# A nanobody against a DUF2849 domain-containing protein from a Deltaproteobacteria bacterium

Target sequence: MPPATHWVVTASFTDDGSNAYRRADGTWSRALAEAGLLTEEATGKVHAAQAVADEQRLISDPYVIEVHASDSKVEALSARERIRATGPTVPIRRPDSGLRR

Starting nanobody, numbered sequentially rather than by an antibody scheme: QVQLQESGGGLVQPGGSLRLSCAASGRISSRSVLSWFRQAPGKEREFVAVAVRSVRPAFYADSVQGRFTVSRDDAKNTVYLQMNSLKPEDTAVYYCAIGTLYGMDITYDYWGQGTQVTVSA

Backbone model:
Amino acid sequence: MPPATHWVVTASFTDDGSNAYRRADGTWSRALAEAGLLTEEATGKVHAAQAVADEQRLISDPYVIEVHASDSKVEALSARERIRATGPTVPIRRPDSGLRR
Amino acid sequence: QVQLQESGGGLVQPGGSLRLSCAASGRISSRSVLSWFRQAPGKEREFVAVAVRSVRPAFYADSVQGRFTVSRDDAKNTVYLQMNSLKPEDTAVYYCAIGTLYGMDITYDYWGQGTQVTVSA
């Protein structure tokens, strides 16, 4: 199946700086695979603007990234965002953190 | 009910600047966003910028990032779009719109009539 271009809103959690990805229901996940997929970048920018206005206690610096999605696999288009989604090149184990890659 | 009125369009040379205004009348929900759109002849309407009432940084289409800036004058209930370093591809009718987010969707219920911006030598 060919991958299709989609958009995801990402940010950093305010409490520990970990990566956040916005779900379709408006909540935030540490896993890119759980992100709500948008078909237009512009819609993502509106969501990011609203998140800055309403959710600064939970997340910071929201922005939009391009992803390729096929079946159940979501992969960020840029290398920077692929690396960010899977964590540092040398794994850093945090207490209570389940997000590694 | 909200009415929107754009102004400030005109003819300008490449590299020039214009400042568009979007004057709003009536009640605006705190959950509403203001977005700027543009539509060139023969093209689909495209997003330009978005601002919320409480948010200092606006978000911009990539094609205008760094050249356009949104600002606000609370006393006049007016939002501005400062357009610098204008290019011929910026030629379009510019619209402001008020929208509300519902889950993953956004609905734009209020639109201005548009103001023409023409960038040509």
């Amino acid at each position: 199946m060919p991958p299709a271009t989609h958009w995801v809103v990402t940010a950093s959690f305010t409490d520990d700086g970990s990566n956040a990805y916005r779900r379709a229901d408006g909540t935030w996940s540490r896993a890119l695979a759980e992100a709500g997929l948008l078909t237009e970048e512009a819609t993502g920018k509106v969501h990011a603007a609203q998140a800055v206005a309403d959710e600064q206690r939970l997340i910071s610096d929201p922005y939009v990234i391009e992803v390729h999605a096929s079946d159940s696999k979501v992969e960020a288009l840029s290398a920077r965002e692929r690396i960010r989604a899977t964590g540092p090149t040398v794994p850093i184990r945090r207490p209570d953190s389940g997000l590694r890659r | 009910q909200v009415q929107l009125q754009e102004s400030g369009g005109g003819l300008v040379q490449p590299g020039g600047s214009l400042r568009l205004s979007c004057a709003a009348s009536g009640r605006i929900s705190s959950r509403s966003v203001l977005s700027w759109f543009r539509q060139a002849p023969g093209k689909e309407r495209e997003f330009v910028a978005v601002a919320v009432r409480s948010v200092r940084p606006a978000f911009y289409a990539d094609s205008v990032q760094g050249r356009f800036t949104v600002s606000r004058d609370d006393a006049k209930n007016t939002v501005y779009l400062q357009m610098n370093s204008l290019k011929p591809e910026d030629t379009a009718v510019y619209y402001c719109a008020i929208g509300t987010l519902y889950g993953m969707d956004i609905t734009y219920d209020y639109w201005g009539q548009g103001t023409q911006v023409t960038v040509s030598a």

All structures and binding effects described here were computed, and none has been tested by experiment.

## Val50 to Ile, Val52 to Ile, Phe59 to Met, Tyr108 to Asp

These nanobody substitutions made the modelled interaction much weaker than that of the starting design. No reliable pose emerged. The three CDR2 positions had lain against the target helix around Ala49, so bulkier branches and the loss of an aromatic ring may have spoiled the fit.

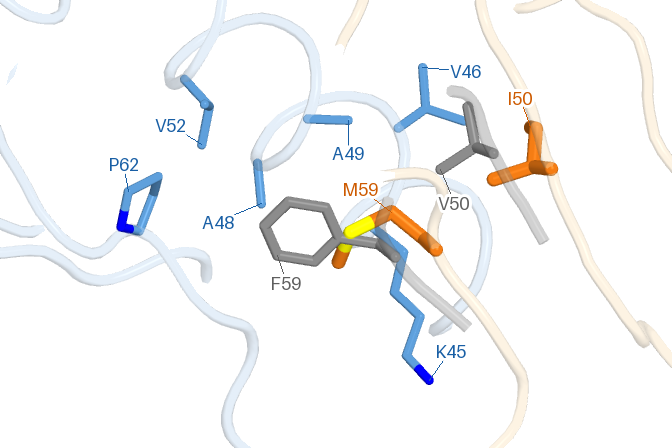
Phe59 to Met and Val50 to Ile near target Lys45, Val46 and Ala49, with old side chains gray, new ones orange and target residues blue. Dashes in these pictures mark polar contacts in a single prediction; the text counts only contacts that most of the models share.

## Arg31 to Leu, Ser35 to Tyr, Leu101 to His, Asp105 to Ser

This candidate came out far behind the starting design in the prediction, and its placement was uncertain. Of the four residues, only Leu101 in CDR3 had made substantial contact, with target Val46, His47 and Gln50. A polar histidine may suit that spot poorly.

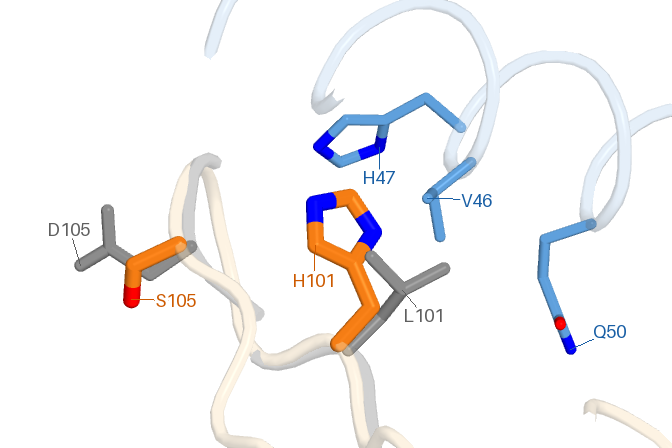
Leu101 to His and Asp105 to Ser, laid onto the earlier pose near target Val46, His47 and Gln50.

## Val52 to Met, Arg56 to Leu, Tyr102 to Ser, Met104 to Ile

The modelled interaction got stronger, and this became the best design so far. In a shifted pose, Met52 of CDR2 reached target Val46, kept Ala49 and Gln50, and left Ala53. In CDR3, Ile104 retained target Ala24 and Leu38 and exchanged Gly36 and Leu37 for Arg22. Its main chain hydrogen-bonded to the Ala24 backbone and to His47.

Leu56 and Ser102 only grazed the target. Elsewhere, the nanobody's Asp105 backbone bonded to target His47, and its Pro57 and Phe59 gained contacts while Val33 and Val55 lost theirs. Better seating of CDR3 may explain the gain, though no substitution was tested alone.

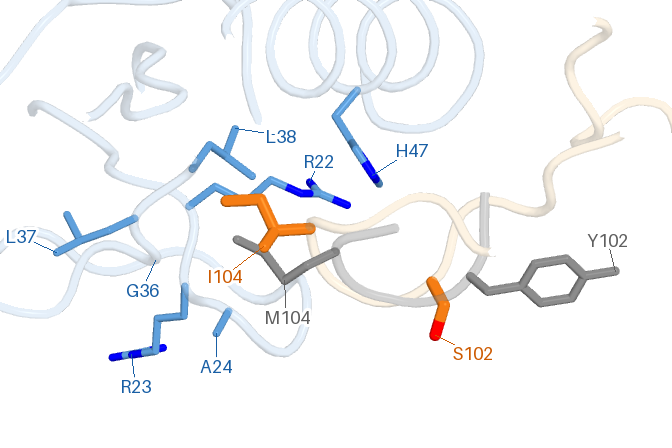
Met104 to Ile and Tyr102 to Ser near target Arg22, Ala24, Leu38 and His47.

## Ser30 to Thr, Arg53 to Tyr, Leu56 to Ile, Leu101 to Arg

The prediction put this candidate far behind the best design so far, without a dependable pose. The first three positions had been peripheral, whereas Leu101 had covered target Val46. Placing a charge against that nonpolar side chain was plausibly costly.

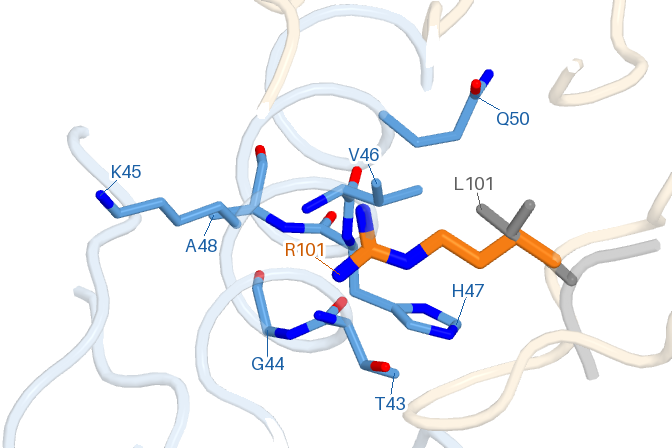
Leu101 to Arg, laid onto the earlier pose near target Val46, His47 and Gln50.

## Phe59 to Glu, Gly103 to Leu, Ile104 to Glu, Asp105 to Tyr

A much weaker modelled interaction followed, with no trustworthy pose. Phe59 had rested on target Lys45, Val46 and Ala49, and Ile104 on Arg22, Ala24 and Leu38. Despite the basic residues nearby, burying two carboxylates at these sites would probably be unfavorable.

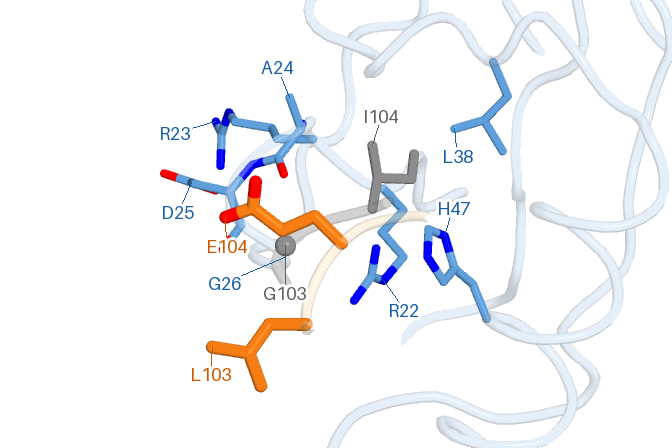
Ile104 to Glu and Gly103 to Leu near target Arg22, Ala24, Leu38 and His47.

## Leu34 to Met, Ala58 to Ser

This pair came out ahead in the prediction and was carried forward. Neither position, in CDR1 and CDR2 respectively, touched the target consistently before or after, so the contacts do not explain the gain.

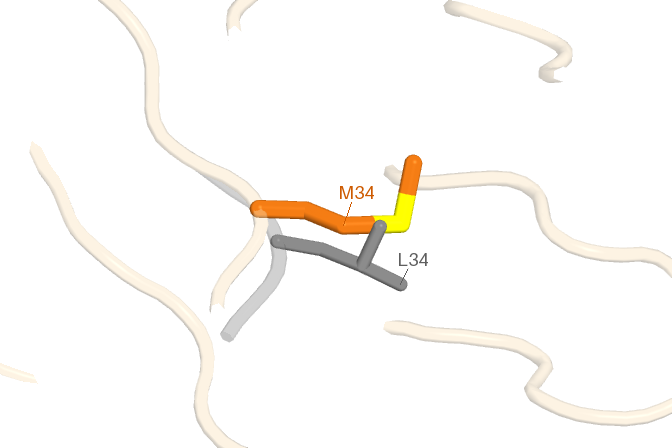
Leu34 to Met, with no target residue close enough to be drawn.

## Arg31 to Glu, Ile104 to Phe, Asp105 to Arg, Ile106 to Leu

The modelled interaction weakened sharply, and the pose became unreliable. In the best design so far, Arg31 of CDR1 formed a salt bridge with target Asp54, which glutamate would be expected to repel. Reshaping Ile104, and Ile106 against target Thr43 and Val46, may have added to the loss.

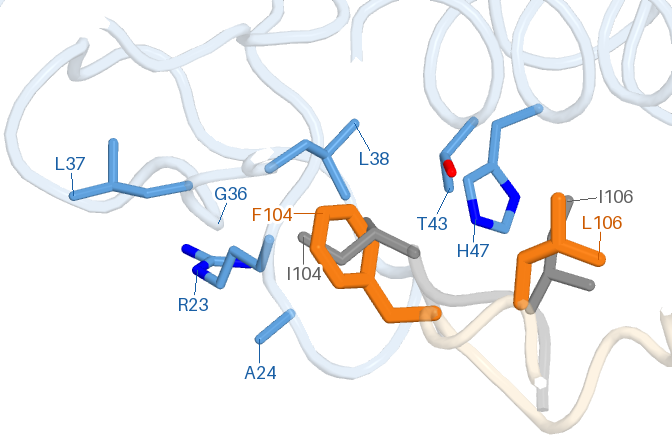
Ile104 to Phe and Ile106 to Leu near target Ala24, Leu38, Thr43 and His47.

## Phe59 to Gln, Ile104 to Trp

With both substitutions, the candidate fell far behind in the prediction and had no convincing pose. Glutamine offered less nonpolar surface to the target helix, while tryptophan added bulk beside target Ala24 and Leu38. Either could have been responsible.

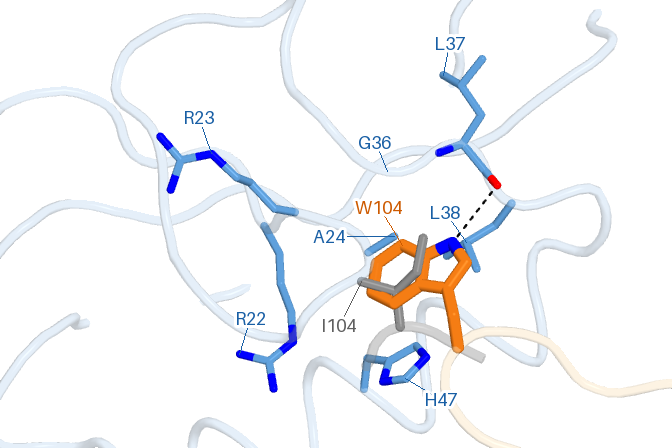
Ile104 to Trp near target Arg22, Ala24, Gly36 and Leu38.

## Ile104 to Trp, Asp105 to Tyr

Here the modelled interaction was much weaker. Trp104 kept target Ala24, Gly36 and Leu38, gained Leu37 and lost Arg22. Its side chain hydrogen-bonded to the Ala24 backbone, replacing the bond between the two main chains. Both new residues kept their backbone bonds to target His47, so the contacts hardly account for so large a drop.

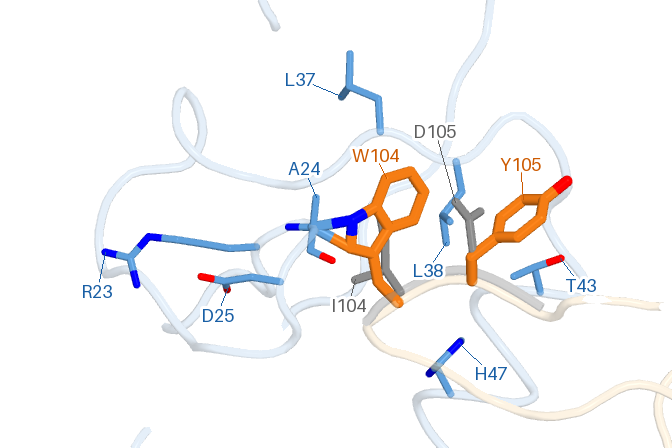
Ile104 to Trp and Asp105 to Tyr near target Ala24, Leu37, Leu38 and His47.

## Ser32 to Ala, Asp105 to Thr

The prediction was essentially unchanged, and the pair was not kept. Position 32 in CDR1 had no lasting target contact with either residue. Thr105 bonded to target His47 through its backbone, as aspartate had, suggesting that the negative charge was dispensable.

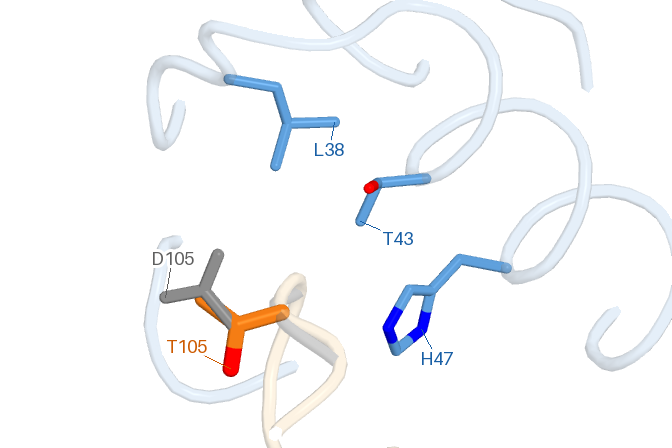
Asp105 to Thr near target Leu38, Thr43 and His47.

## Ser32 to Ala, Met52 to Arg, Ser54 to Gly, Thr107 to Glu

This combination came out far behind in the prediction, with no settled pose. Only Met52 had been in steady contact, lying across target Val46, Ala49 and Gln50. Arginine's charge on that largely nonpolar patch was the likeliest problem.

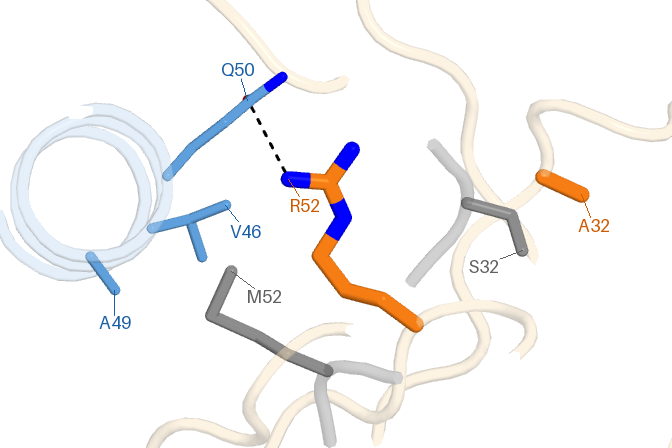
Met52 to Arg and Ser32 to Ala near target Val46, Ala49 and Gln50.

## Val33 to Leu, Leu56 to Gln, Gly103 to Tyr, Ile104 to Asn

The modelled interaction became far weaker, and the nanobody could not be placed reliably. Val33 and Leu56 had only brushed the target helix. Asparagine removed the hydrocarbon that Ile104 had set against target Ala24 and Leu38, and tyrosine may have disturbed the backbone bond from Gly103 to target His47.

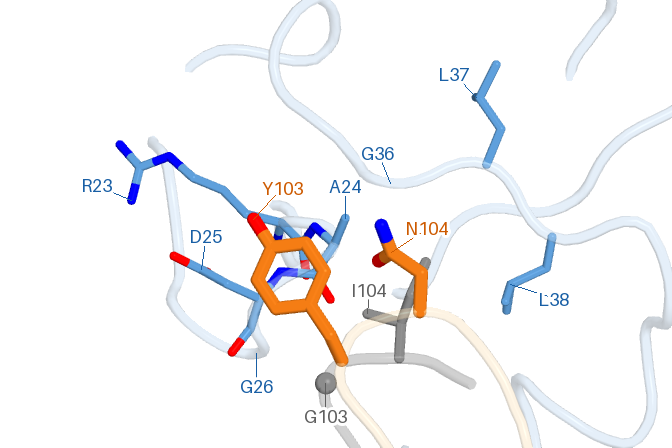
Ile104 to Asn and Gly103 to Tyr, laid onto the earlier pose near target Ala24, Asp25 and Leu38.

## Met52 to Phe, Ser102 to Ile, Ile104 to Val, Ile106 to Tyr

In the prediction this candidate finished well behind, and its pose was doubtful. Three packing residues changed shape together, with rings replacing the two beside target Val46 and position 104 shrinking. Hydrophobic character alone apparently did not ensure a fit.

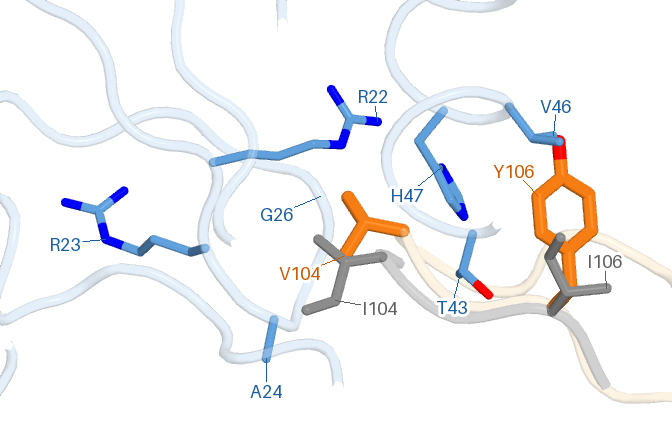
Ile104 to Val and Ile106 to Tyr, laid onto the earlier pose near target Ala24, Thr43 and Val46.

## Ser54 to Gly, Gly103 to Arg, Asp105 to Thr, Thr107 to Glu

These substitutions strengthened the modelled interaction, and all four were carried forward. Arg103 kept glycine's backbone bond to target His47, while its side chain lay against target Asp25 and hydrogen-bonded to that residue's backbone. Thr105 preserved its own bond to His47, and Gly54 and Glu107 made no steady contact.

The nanobody's Asp62 no longer sat near the like charge of target Glu41, although Ile104 lost its main-chain bond to target Ala24. Arginine's reach to the acidic loop is a plausible source of the gain, but it was not tested separately.

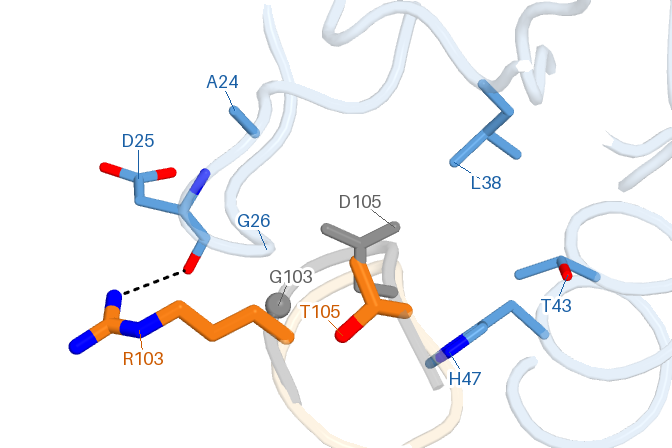
Gly103 to Arg and Asp105 to Thr near target Ala24, Asp25 and His47.

## Met52 to Val, Ser102 to Gly, Arg103 to Thr, Ile106 to Arg

The candidate came out far behind the best design so far in the prediction. In a different pose, Val52 touched target Ala49 and Ala53 but lost Val46 and Gln50, and Thr103 lacked the bonds to target Asp25 and His47. Arg106 traded packing on target Thr43 and Val46 for a salt bridge with Glu40, which apparently could not compensate.

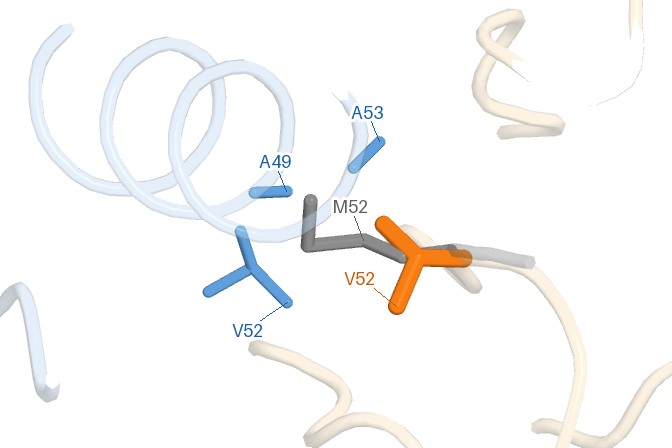
Met52 to Val near target Ala49, Val52 and Ala53, with the old binder laid onto the new pose.

## Leu101 to Ser, Ser102 to Leu, Arg103 to Lys, Ile104 to Gln

The modelled interaction got much weaker. Ser101 hydrogen-bonded to target His47 and Gln50 but no longer covered Val46. Gln104 bonded to the target's Leu37 backbone, yet it and Thr105 lost their bonds to His47, and Lys103 lost target Asp25. The new polar contacts seemed a poor exchange for those surrendered.

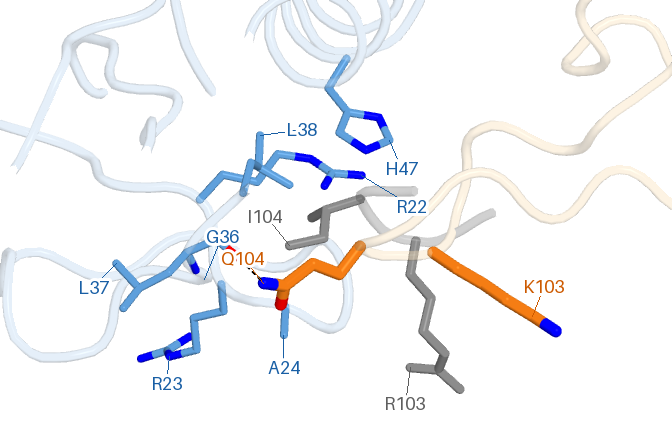
Ile104 to Gln and Arg103 to Lys near target Ala24, Leu37, Leu38 and His47.

## Val50 to Ala, Phe59 to Leu, Leu101 to Pro, Ser102 to Tyr

This set ended far behind in the prediction. Ala50 lost target Val46, Leu59 lost Ala49, and Pro101 kept only Gln50, while Tyr102 merely grazed His47. Smaller side chains probably left the target helix underpacked, despite a few gains elsewhere, including the nanobody's Val33 against target Val46.

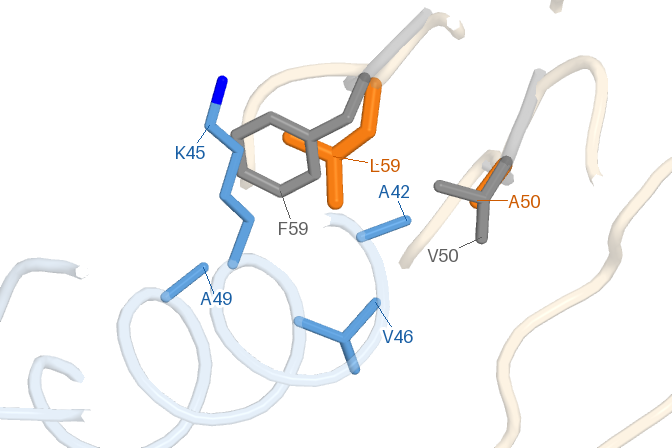
Phe59 to Leu and Val50 to Ala near target Lys45, Val46 and Ala49.

## Leu101 to Asp, Ile104 to Val

The pair greatly weakened the modelled interaction. Asp101 made no steady contact, and Val104 only skimmed target Arg22, Ala24 and His47. The unchanged Arg103 and Thr105 also lost their bonds to target His47, suggesting that the two packing residues had held CDR3 in position.

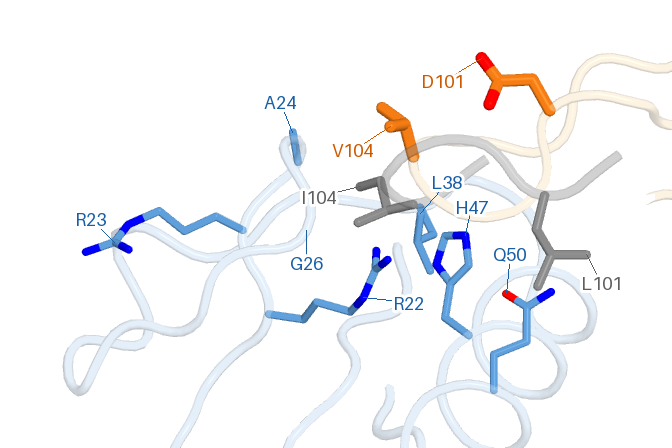
Ile104 to Val and Leu101 to Asp near target Ala24, Leu38, His47 and Gln50.

## Met52 to Tyr, Leu101 to Gln, Ile104 to Tyr, Ile106 to Met

The prediction placed this candidate far behind and offered no credible pose. All four original residues had packed against the target, three of them on its Val46. Added bulk and polarity probably disrupted that shared surface.

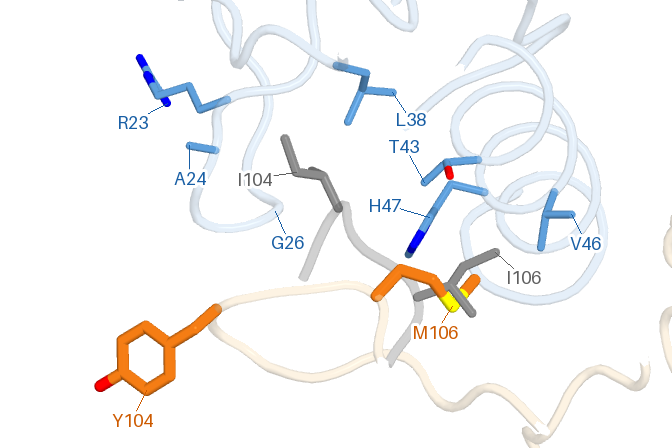
Ile104 to Tyr and Ile106 to Met, laid onto the earlier pose near target Ala24, Leu38, Thr43 and Val46.

## The overall best design and what the predictions favor

The best design was the candidate that introduced Gly54, Arg103, Thr105 and Glu107, on top of the earlier Met34, Met52, Leu56, Ser58, Ser102 and Ile104. It came out far ahead of the start in the prediction, with a confidently modelled interface.

Final sequence: QVQLQESGGGLVQPGGSLRLSCAASGRISSRSVMSWFRQAPGKEREFVAVAMRGVLPSFYADSVQGRFTVSRDDAKNTVYLQMNSLKPEDTAVYYCAIGTLSRITIEYDYWGQGTQVTVSA

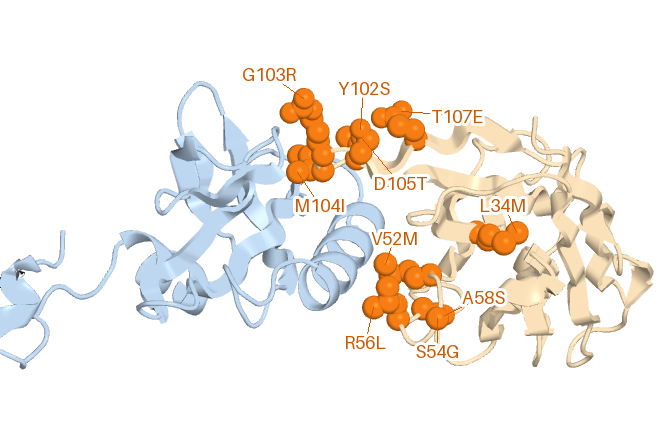
The whole final complex, with the target pale blue, the binder pale orange and side chains that differ from the start as orange spheres.

The predictions favor nonpolar cover for the target helix around Val46, supplied by the nanobody's Val50, Met52, Phe59, Leu101 and Ile106, with Pro57 on target Ala49 and framework Phe47 on target Ala42. They also favor a medium-sized aliphatic residue at binder position 104, with isoleucine faring best against target Arg22, Ala24, Gly36 and Leu38.

The favored polar contacts run from the backbone of binder residues 103 to 105 to target His47, from Arg103 to the target's Asp25 backbone, and from Arg31 to target Asp54. Position 105 accepted either aspartate or threonine.

Since substitutions always came in groups, the cautions for single positions are inferences. The predictions argue against charged or polar residues at binder positions 52, 59, 101 and 104, aromatic rings at 52, 104 and 106, and shrinking the side chains that cover the target helix.